Mutations in a minibinder against an oomycete Enhancer of rudimentary homolog

The starting design was a 69-residue minibinder that laid its first helix, its third strand and a loop against a mostly β-strand surface of Enhancer of rudimentary homolog from Oomycota.

Target sequence: MAEFRQAKHTIILVQYTRDPNSRTYLDFESVNGGMDGVVKMYEAKLKQLNPSMKNITYDIQDLYTYIDSLTDLSALVLDLETKTYLPCGKEWIKKKVFQVLKNQAG

Starting design: SLRRRLRRAVRRLRRILRFLKRRLGEAARVEGELTVERTPDGATATLRIEIRQRNGQRFSYTFVRTVPQ

The two are predicted to dock like this:
Amino acid sequence: MAEFRQAKHTIILVQYTRDPNSRTYLDFESVNGGMDGVVKMYEAKLKQLNPSMKNITYDIQDLYTYIDSLTDLSALVLDLETKTYLPCGKEWIKKKVFQVLKNQAG
Amino acid sequence: SLRRRLRRAVRRLRRILRFLKRRLGEAARVEGELTVERTPDGATATLRIEIRQRNGQRFSYTFVRTVPQ
């Protein structure tokens, strides 16, 4: 549903660690793109920690723990009706990521 | 060198500001203040960004790049 209907510009603002140098942004054309980006951040971390791992597996609680471990994580999502960016925090992101992953699993 | 690395860091911060101005600029006014501070161990460049939306909301974000001597 809806993921092909309209592009909602989504910027992910992240600080990976307490080191301010780790603060950056990621740019996406849609909410689903942004949420997939967050999943990919976690999966890249897992591959870095386990470089011989052929298949990446994890449960949703591991992903939530990862999100909570980030010094900061938020999203700015364009609302096309009001033409303003909605600020979205970690709890919103967790819910949306779960929805994206659930839809991908079928 | 410190000067080359600092110039590169400042350039990265300015690209962030230009990008945000371009991507958000139809919906919001984006302003940035870039400062550089020399420290005993090198230098720190700080970009403070304020985003003012048409509905009156304001957001602030800070990006920092520290370079060693």
């Amino acid at each position: 549903m809806a993921e092909f209907r309209q592009a909602k510009h989504t910027i992910i603002l992240v600080q990976y660690t307490r080191d301010p140098n780790s603060r950056t942004y990621l740019d996406f054309e849609s909410v689903n793109g942004g949420m997939d980006g967050v999943v990919k951040m976690y999966e890249a971390k897992l591959k870095q920690l386990n470089p011989s791992m052929k298949n990446i597996t994890y449960d949703i609680q591991d992903l939530y723990t990862y999100i909570d471990s980030l010094t900061d994580l938020s999203a700015l999502v364009l609302d096309l009706e009001t033409k303003t960016y909605l600020p979205c925090g970690k709890e919103w992101i967790k819910k949306k990521v779960f929805q994206v992953l659930k839809n991908q699993a079928g | 060198s410190l000067r080359r690395r600092l110039r590169r860091a400042v350039r990265r911060l300015r690209r962030i500001l230009r990008f945000l101005k371009r991507r958000l600029g139809e919906a919001a006014r984006v302003e940035g203040e870039l400062t550089v501070e020399r420290t005993p161990d090198g230098a720190t460049a700080t970009l403070r960004i304020e985003i003012r939306q048409r509905n009156g909301q304001r957001f602030s974000y800070t990006f920092v790049r520290t370079v060693p001597q």

On the binder's helix, Ile16 and Phe19 rested against target Tyr25, Arg23 reached an acidic patch, and Leu24 met target Ile11 and Tyr85. Binder Gln53 also lay against target Tyr85. Along the binder's strand, Phe59 and Tyr61 covered target Leu13, Leu76 and Pro87, while residues 62 to 66 ran beside the target's stretch from Pro20 to Thr24. All structures here, and all gains, losses and ties, were computed rather than measured.

With R23N in place, the binder was predicted to fall far short of the starting design. Binder Arg23 had hydrogen-bonded to target His9 and formed salt bridges with target Asp27 and Glu29. The mutant could not be placed reliably, plausibly because asparagine lacks both the charge and the reach.

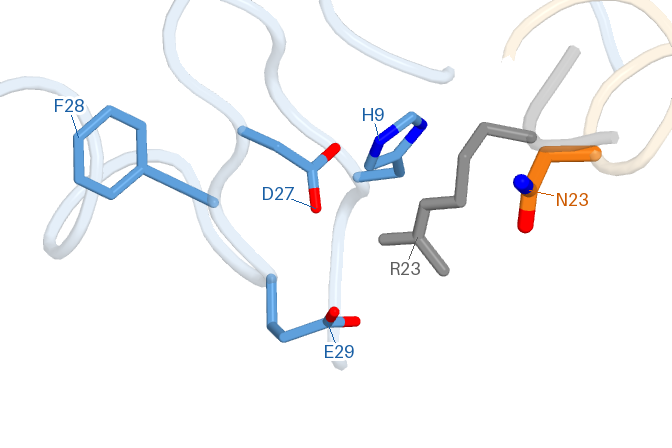
R23N laid onto the earlier pose, with the old side chain gray, the new one orange and target His9, Asp27, Phe28 and Glu29 blue. Here and below, any dashes link polar atoms that lie close in one sampled model; the text goes by what most predictions agree on, which may be fewer bonds.

For the R23T mutant, binding was expected to drop sharply. Threonine still touched target His9, and its backbone hydrogen-bonded to target Tyr85, but both salt bridges were gone. Together, the two replacements suggested that this acidic patch suits a long, positive side chain.

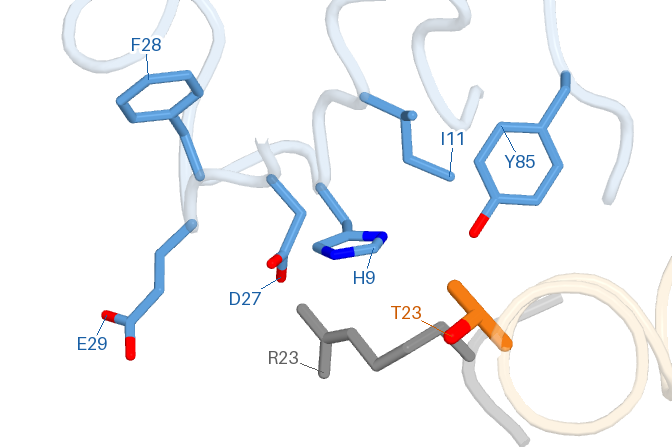
R23T with target His9, Asp27, Glu29 and Tyr85.

I16Y probably impaired binding. Isoleucine and tyrosine both leaned on target Tyr25, so the contacts did not explain the loss, though the larger ring may have fitted less comfortably.

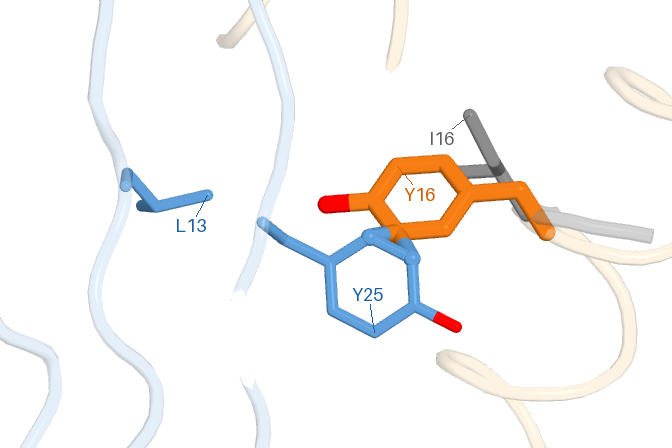
I16Y with target Leu13 and Tyr25.

The computed consequence of combining L24D, Q53M, F59M and V64A was a large loss. No dependable placement emerged to compare with the old contacts at target Ile11, Pro20, Leu76, Thr84, Tyr85 and Pro87. Putting aspartate in a hydrophobic spot may have been costly, but no mutation was tested alone.

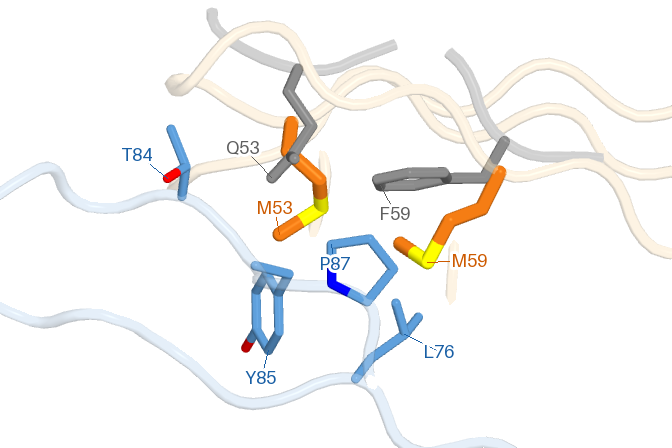
F59M and Q53M laid onto the earlier pose, with target Leu76, Thr84, Tyr85 and Pro87.

Of the starting design and the T62D mutant, the better predicted binder was the mutant. Position 62 kept its backbone hydrogen bond to target Arg23, and binder Phe63 gained contact with target Tyr25. A negative charge near that arginine might have helped, although no salt bridge appeared. This became the best design so far.

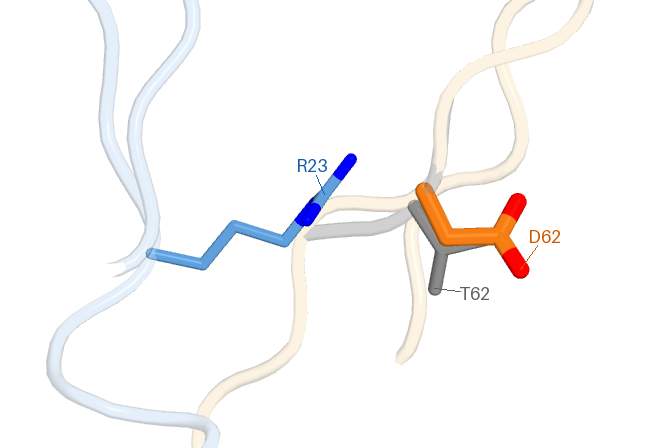
T62D with target Arg23.

With Q57F added, the binder was predicted to underperform the best design so far. Binder Gln57 had only grazed target Tyr85, and phenylalanine found no lasting partner, perhaps leaving its ring exposed. Binder Thr66 also lost a hydrogen bond to target Asn21.

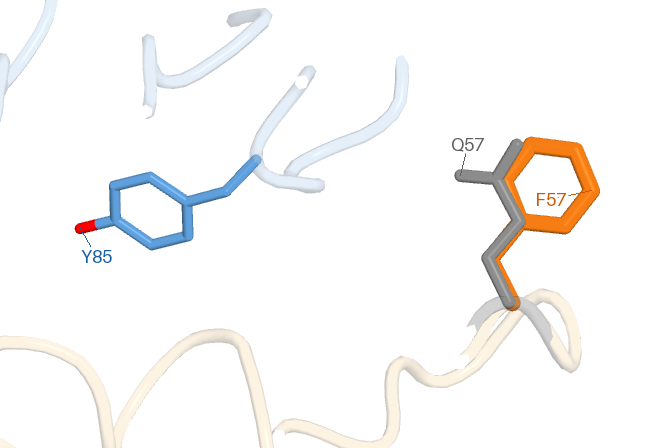
Q57F with target Tyr85.

Once F63Y was introduced, binding was expected to decrease greatly. Both rings lay against target Arg23, Thr24 and Tyr25, so the contacts offered no explanation. The added hydroxyl may have lacked room or a hydrogen-bonding partner.

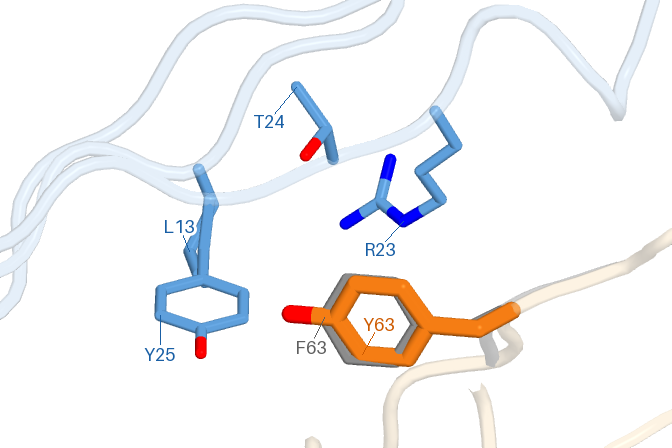
F63Y with target Leu13, Arg23, Thr24 and Tyr25.

I16L, F19R, Q53M and R54P together probably weakened binding severely. Binder Ile16 and Phe19 had covered target Tyr25, Gln53 had hydrogen-bonded to the backbone of target Tyr85, and Arg54 had no regular partner. The mutant's position on the target was uncertain, and the loss could not be assigned to one mutation.

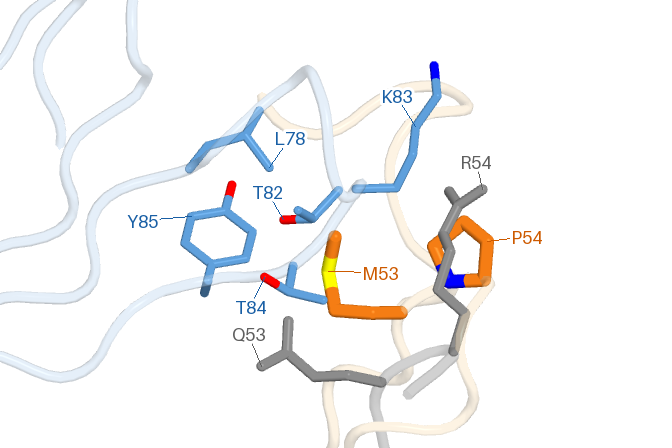
Q53M and R54P with target Lys83, Thr84 and Tyr85.

For I16Y, Y61I, R65Y and T66G, the modelled effect on binding was a large loss. Binder Tyr61 had covered target Leu13 and Leu76, while Arg65 and Thr66 had hydrogen-bonded to target Arg23 and Asn21, respectively. The mutant settled into no trustworthy arrangement. I16Y had been unfavorable alone, and the strand mutations may have added to that.

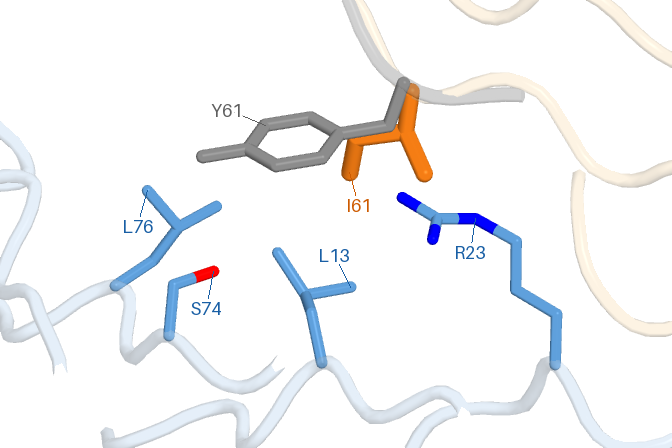
Y61I laid onto the earlier pose, with target Leu13, Arg23, Ser74 and Leu76.

Between the best design so far and its L20F mutant, the prediction favored the mutant. Binder Leu20 had only brushed target Ile11, whereas phenylalanine sat against both Ile11 and Tyr25, and binder Phe19 now reached target Ile11 too. The larger ring seemed to fill spare hydrophobic space. L20F was carried forward with T62D.

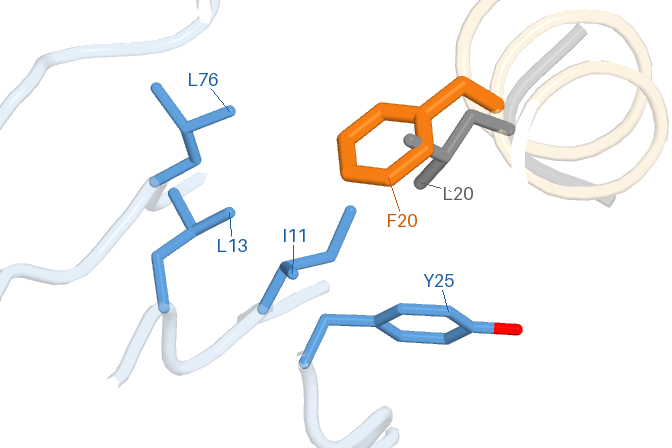
L20F with target Ile11, Leu13, Tyr25 and Leu76.

With I16A, F19W, D62A and R65S in place, predicted binding fell far below that of the best design so far. The first three positions kept their partners, but Ser65 lost arginine's hydrogen bond to the backbone of target Arg23. Target Ile11 also lost contact with binder Phe20 while gaining it with Leu24. No single cause could be separated out.

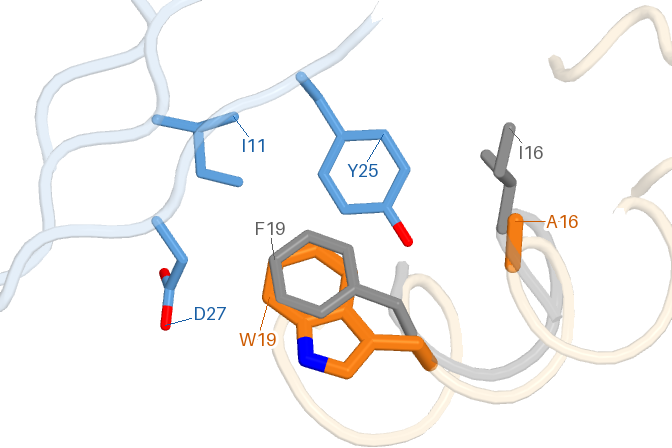
F19W and I16A with target Ile11, Tyr25 and Asp27.

For the mutant combining F19G, F20L, L24I and S60E, binding was expected to decrease. Binder positions 19 and 20 both let go of target Ile11, and Gly19 scarcely reached target Tyr25. Ile24 still met target Tyr85, and position 60 stayed out of contact. Undoing L20F probably contributed, and new contacts from binder Arg23 and Arg65 did not make up the difference.

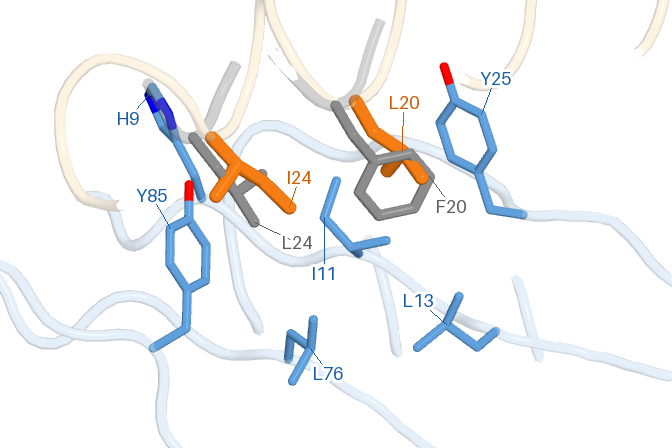
F20L and L24I with target Ile11, Tyr25 and Tyr85.

K21R probably made little difference to binding. Neither side chain engaged the target consistently, and the swap preserved the positive charge. It was not kept.

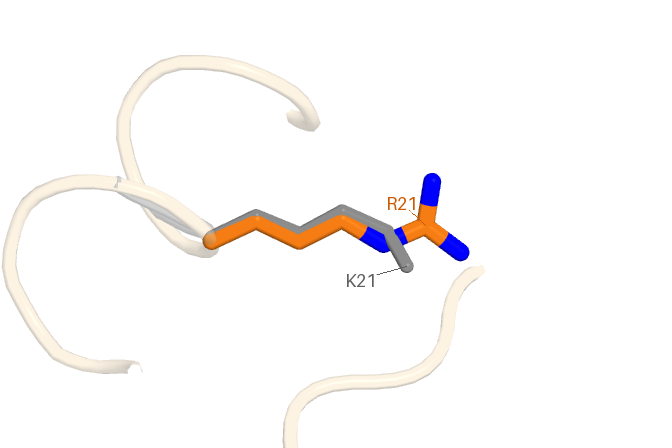
K21R, with no target residue near enough to draw.

The computed result of R54E, Y61W, R65V and T66Q was roughly unchanged binding. Binder Trp61 kept target Leu13 and traded Leu76 for Val14, Arg23 and Asp72, while Gln66 retained the backbone hydrogen bond to target Asn21. Val65 lost the bond to target Arg23, and Glu54 lost a faint contact with target Lys83. Gains and losses may have cancelled, and the set was not kept.

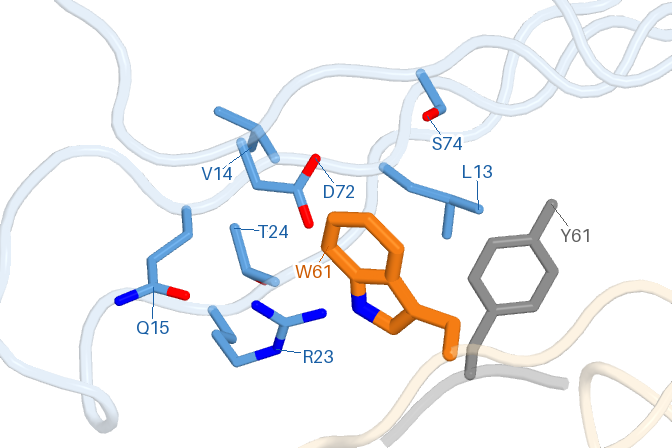
Y61W with target Leu13, Val14, Arg23 and Asp72.

Of the best design so far and a mutant carrying F19S, L24M, L34V and N55Y, the mutant was predicted to bind better. Binder Ser19 exchanged the ring's contacts for a hydrogen bond to target Tyr25, and the flexible Met24 reached target Ile11 as well as Tyr85. Position 34 remained off the interface, and position 55 still only skimmed target Thr84. Elsewhere, binder Arg23 settled against target Asp27 and binder Gln57 against target Pro87, while binder Arg65 lost its hydrogen bond. No mutation could take the credit alone, and all four were carried forward.

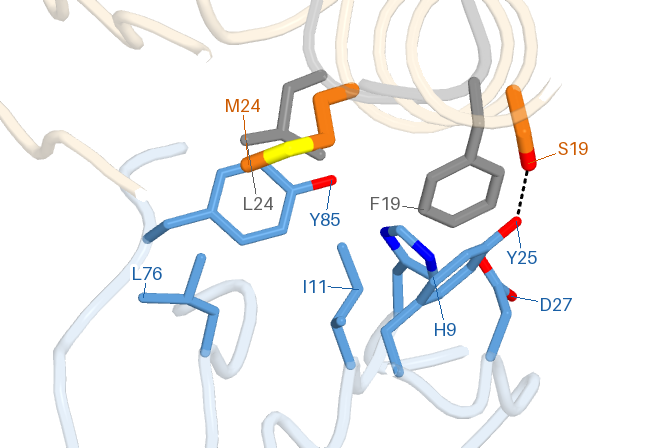
L24M and F19S with target Ile11, Tyr25, Asp27 and Tyr85.

With D62R in place, the binder was predicted to roughly match the best design so far. Binder Asp62 by now made only marginal contact with target Arg23, and the mutant restored the hydrogen bonds from positions 62 and 65 to that residue. The tie despite a reversed charge argued against a simple electrostatic explanation for T62D. Asp62 stayed.

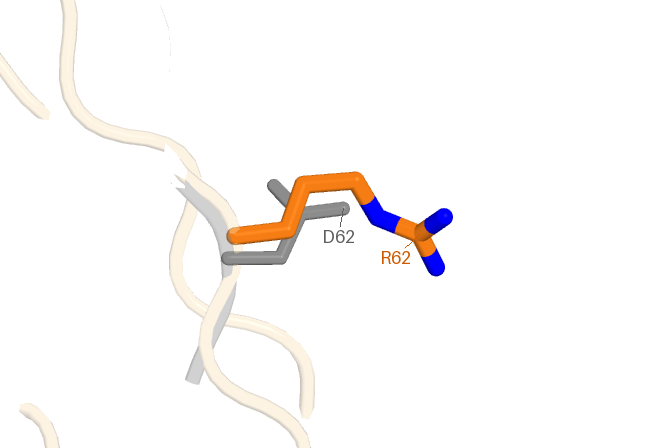
D62R, with no target residue near enough to draw.

The best design overall carried F19S, L20F, L24M, L34V, N55Y and T62D. It was predicted to bind far better than the start, with a confidently modelled interface.

Final design: SLRRRLRRAVRRLRRILRSFKRRMGEAARVEGEVTVERTPDGATATLRIEIRQRYGQRFSYDFVRTVPQ

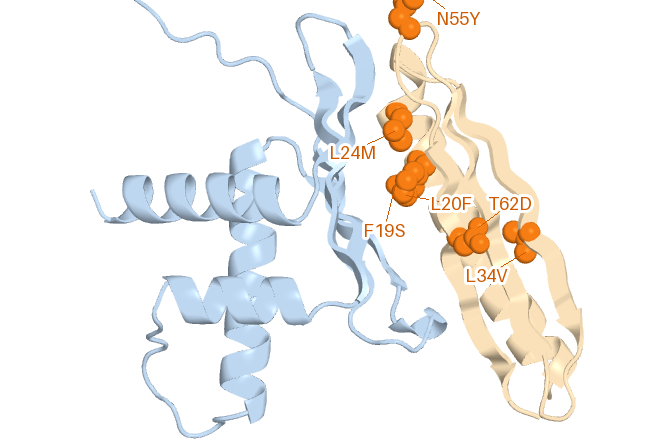
The final complex, with the target pale blue, the binder pale orange and side chains that differ from the start as orange spheres.

The predictions favored a binder with arginine at position 23, facing target His9, Asp27 and Glu29, and hydrophobic cover over target Ile11, Tyr25 and Tyr85 from binder Ile16, Phe20 and a residue such as methionine at 24. Position 19 could be a small hydrogen-bonding serine, at least alongside its companion mutations. On the binder's strand they favored phenylalanine at 63 and aspartate over threonine at 62, though a negative charge there did not seem essential. The best design also kept aromatic residues at 59 and 61 over target Leu13, Leu76 and Pro87, and hydrogen bonds from Gln53 and Thr66 to target Tyr85 and Asn21, but these positions were never varied alone. The predictions argued against short neutral residues at binder position 23, tyrosine at 16 or 63, phenylalanine at 57 and a return to leucine at 20.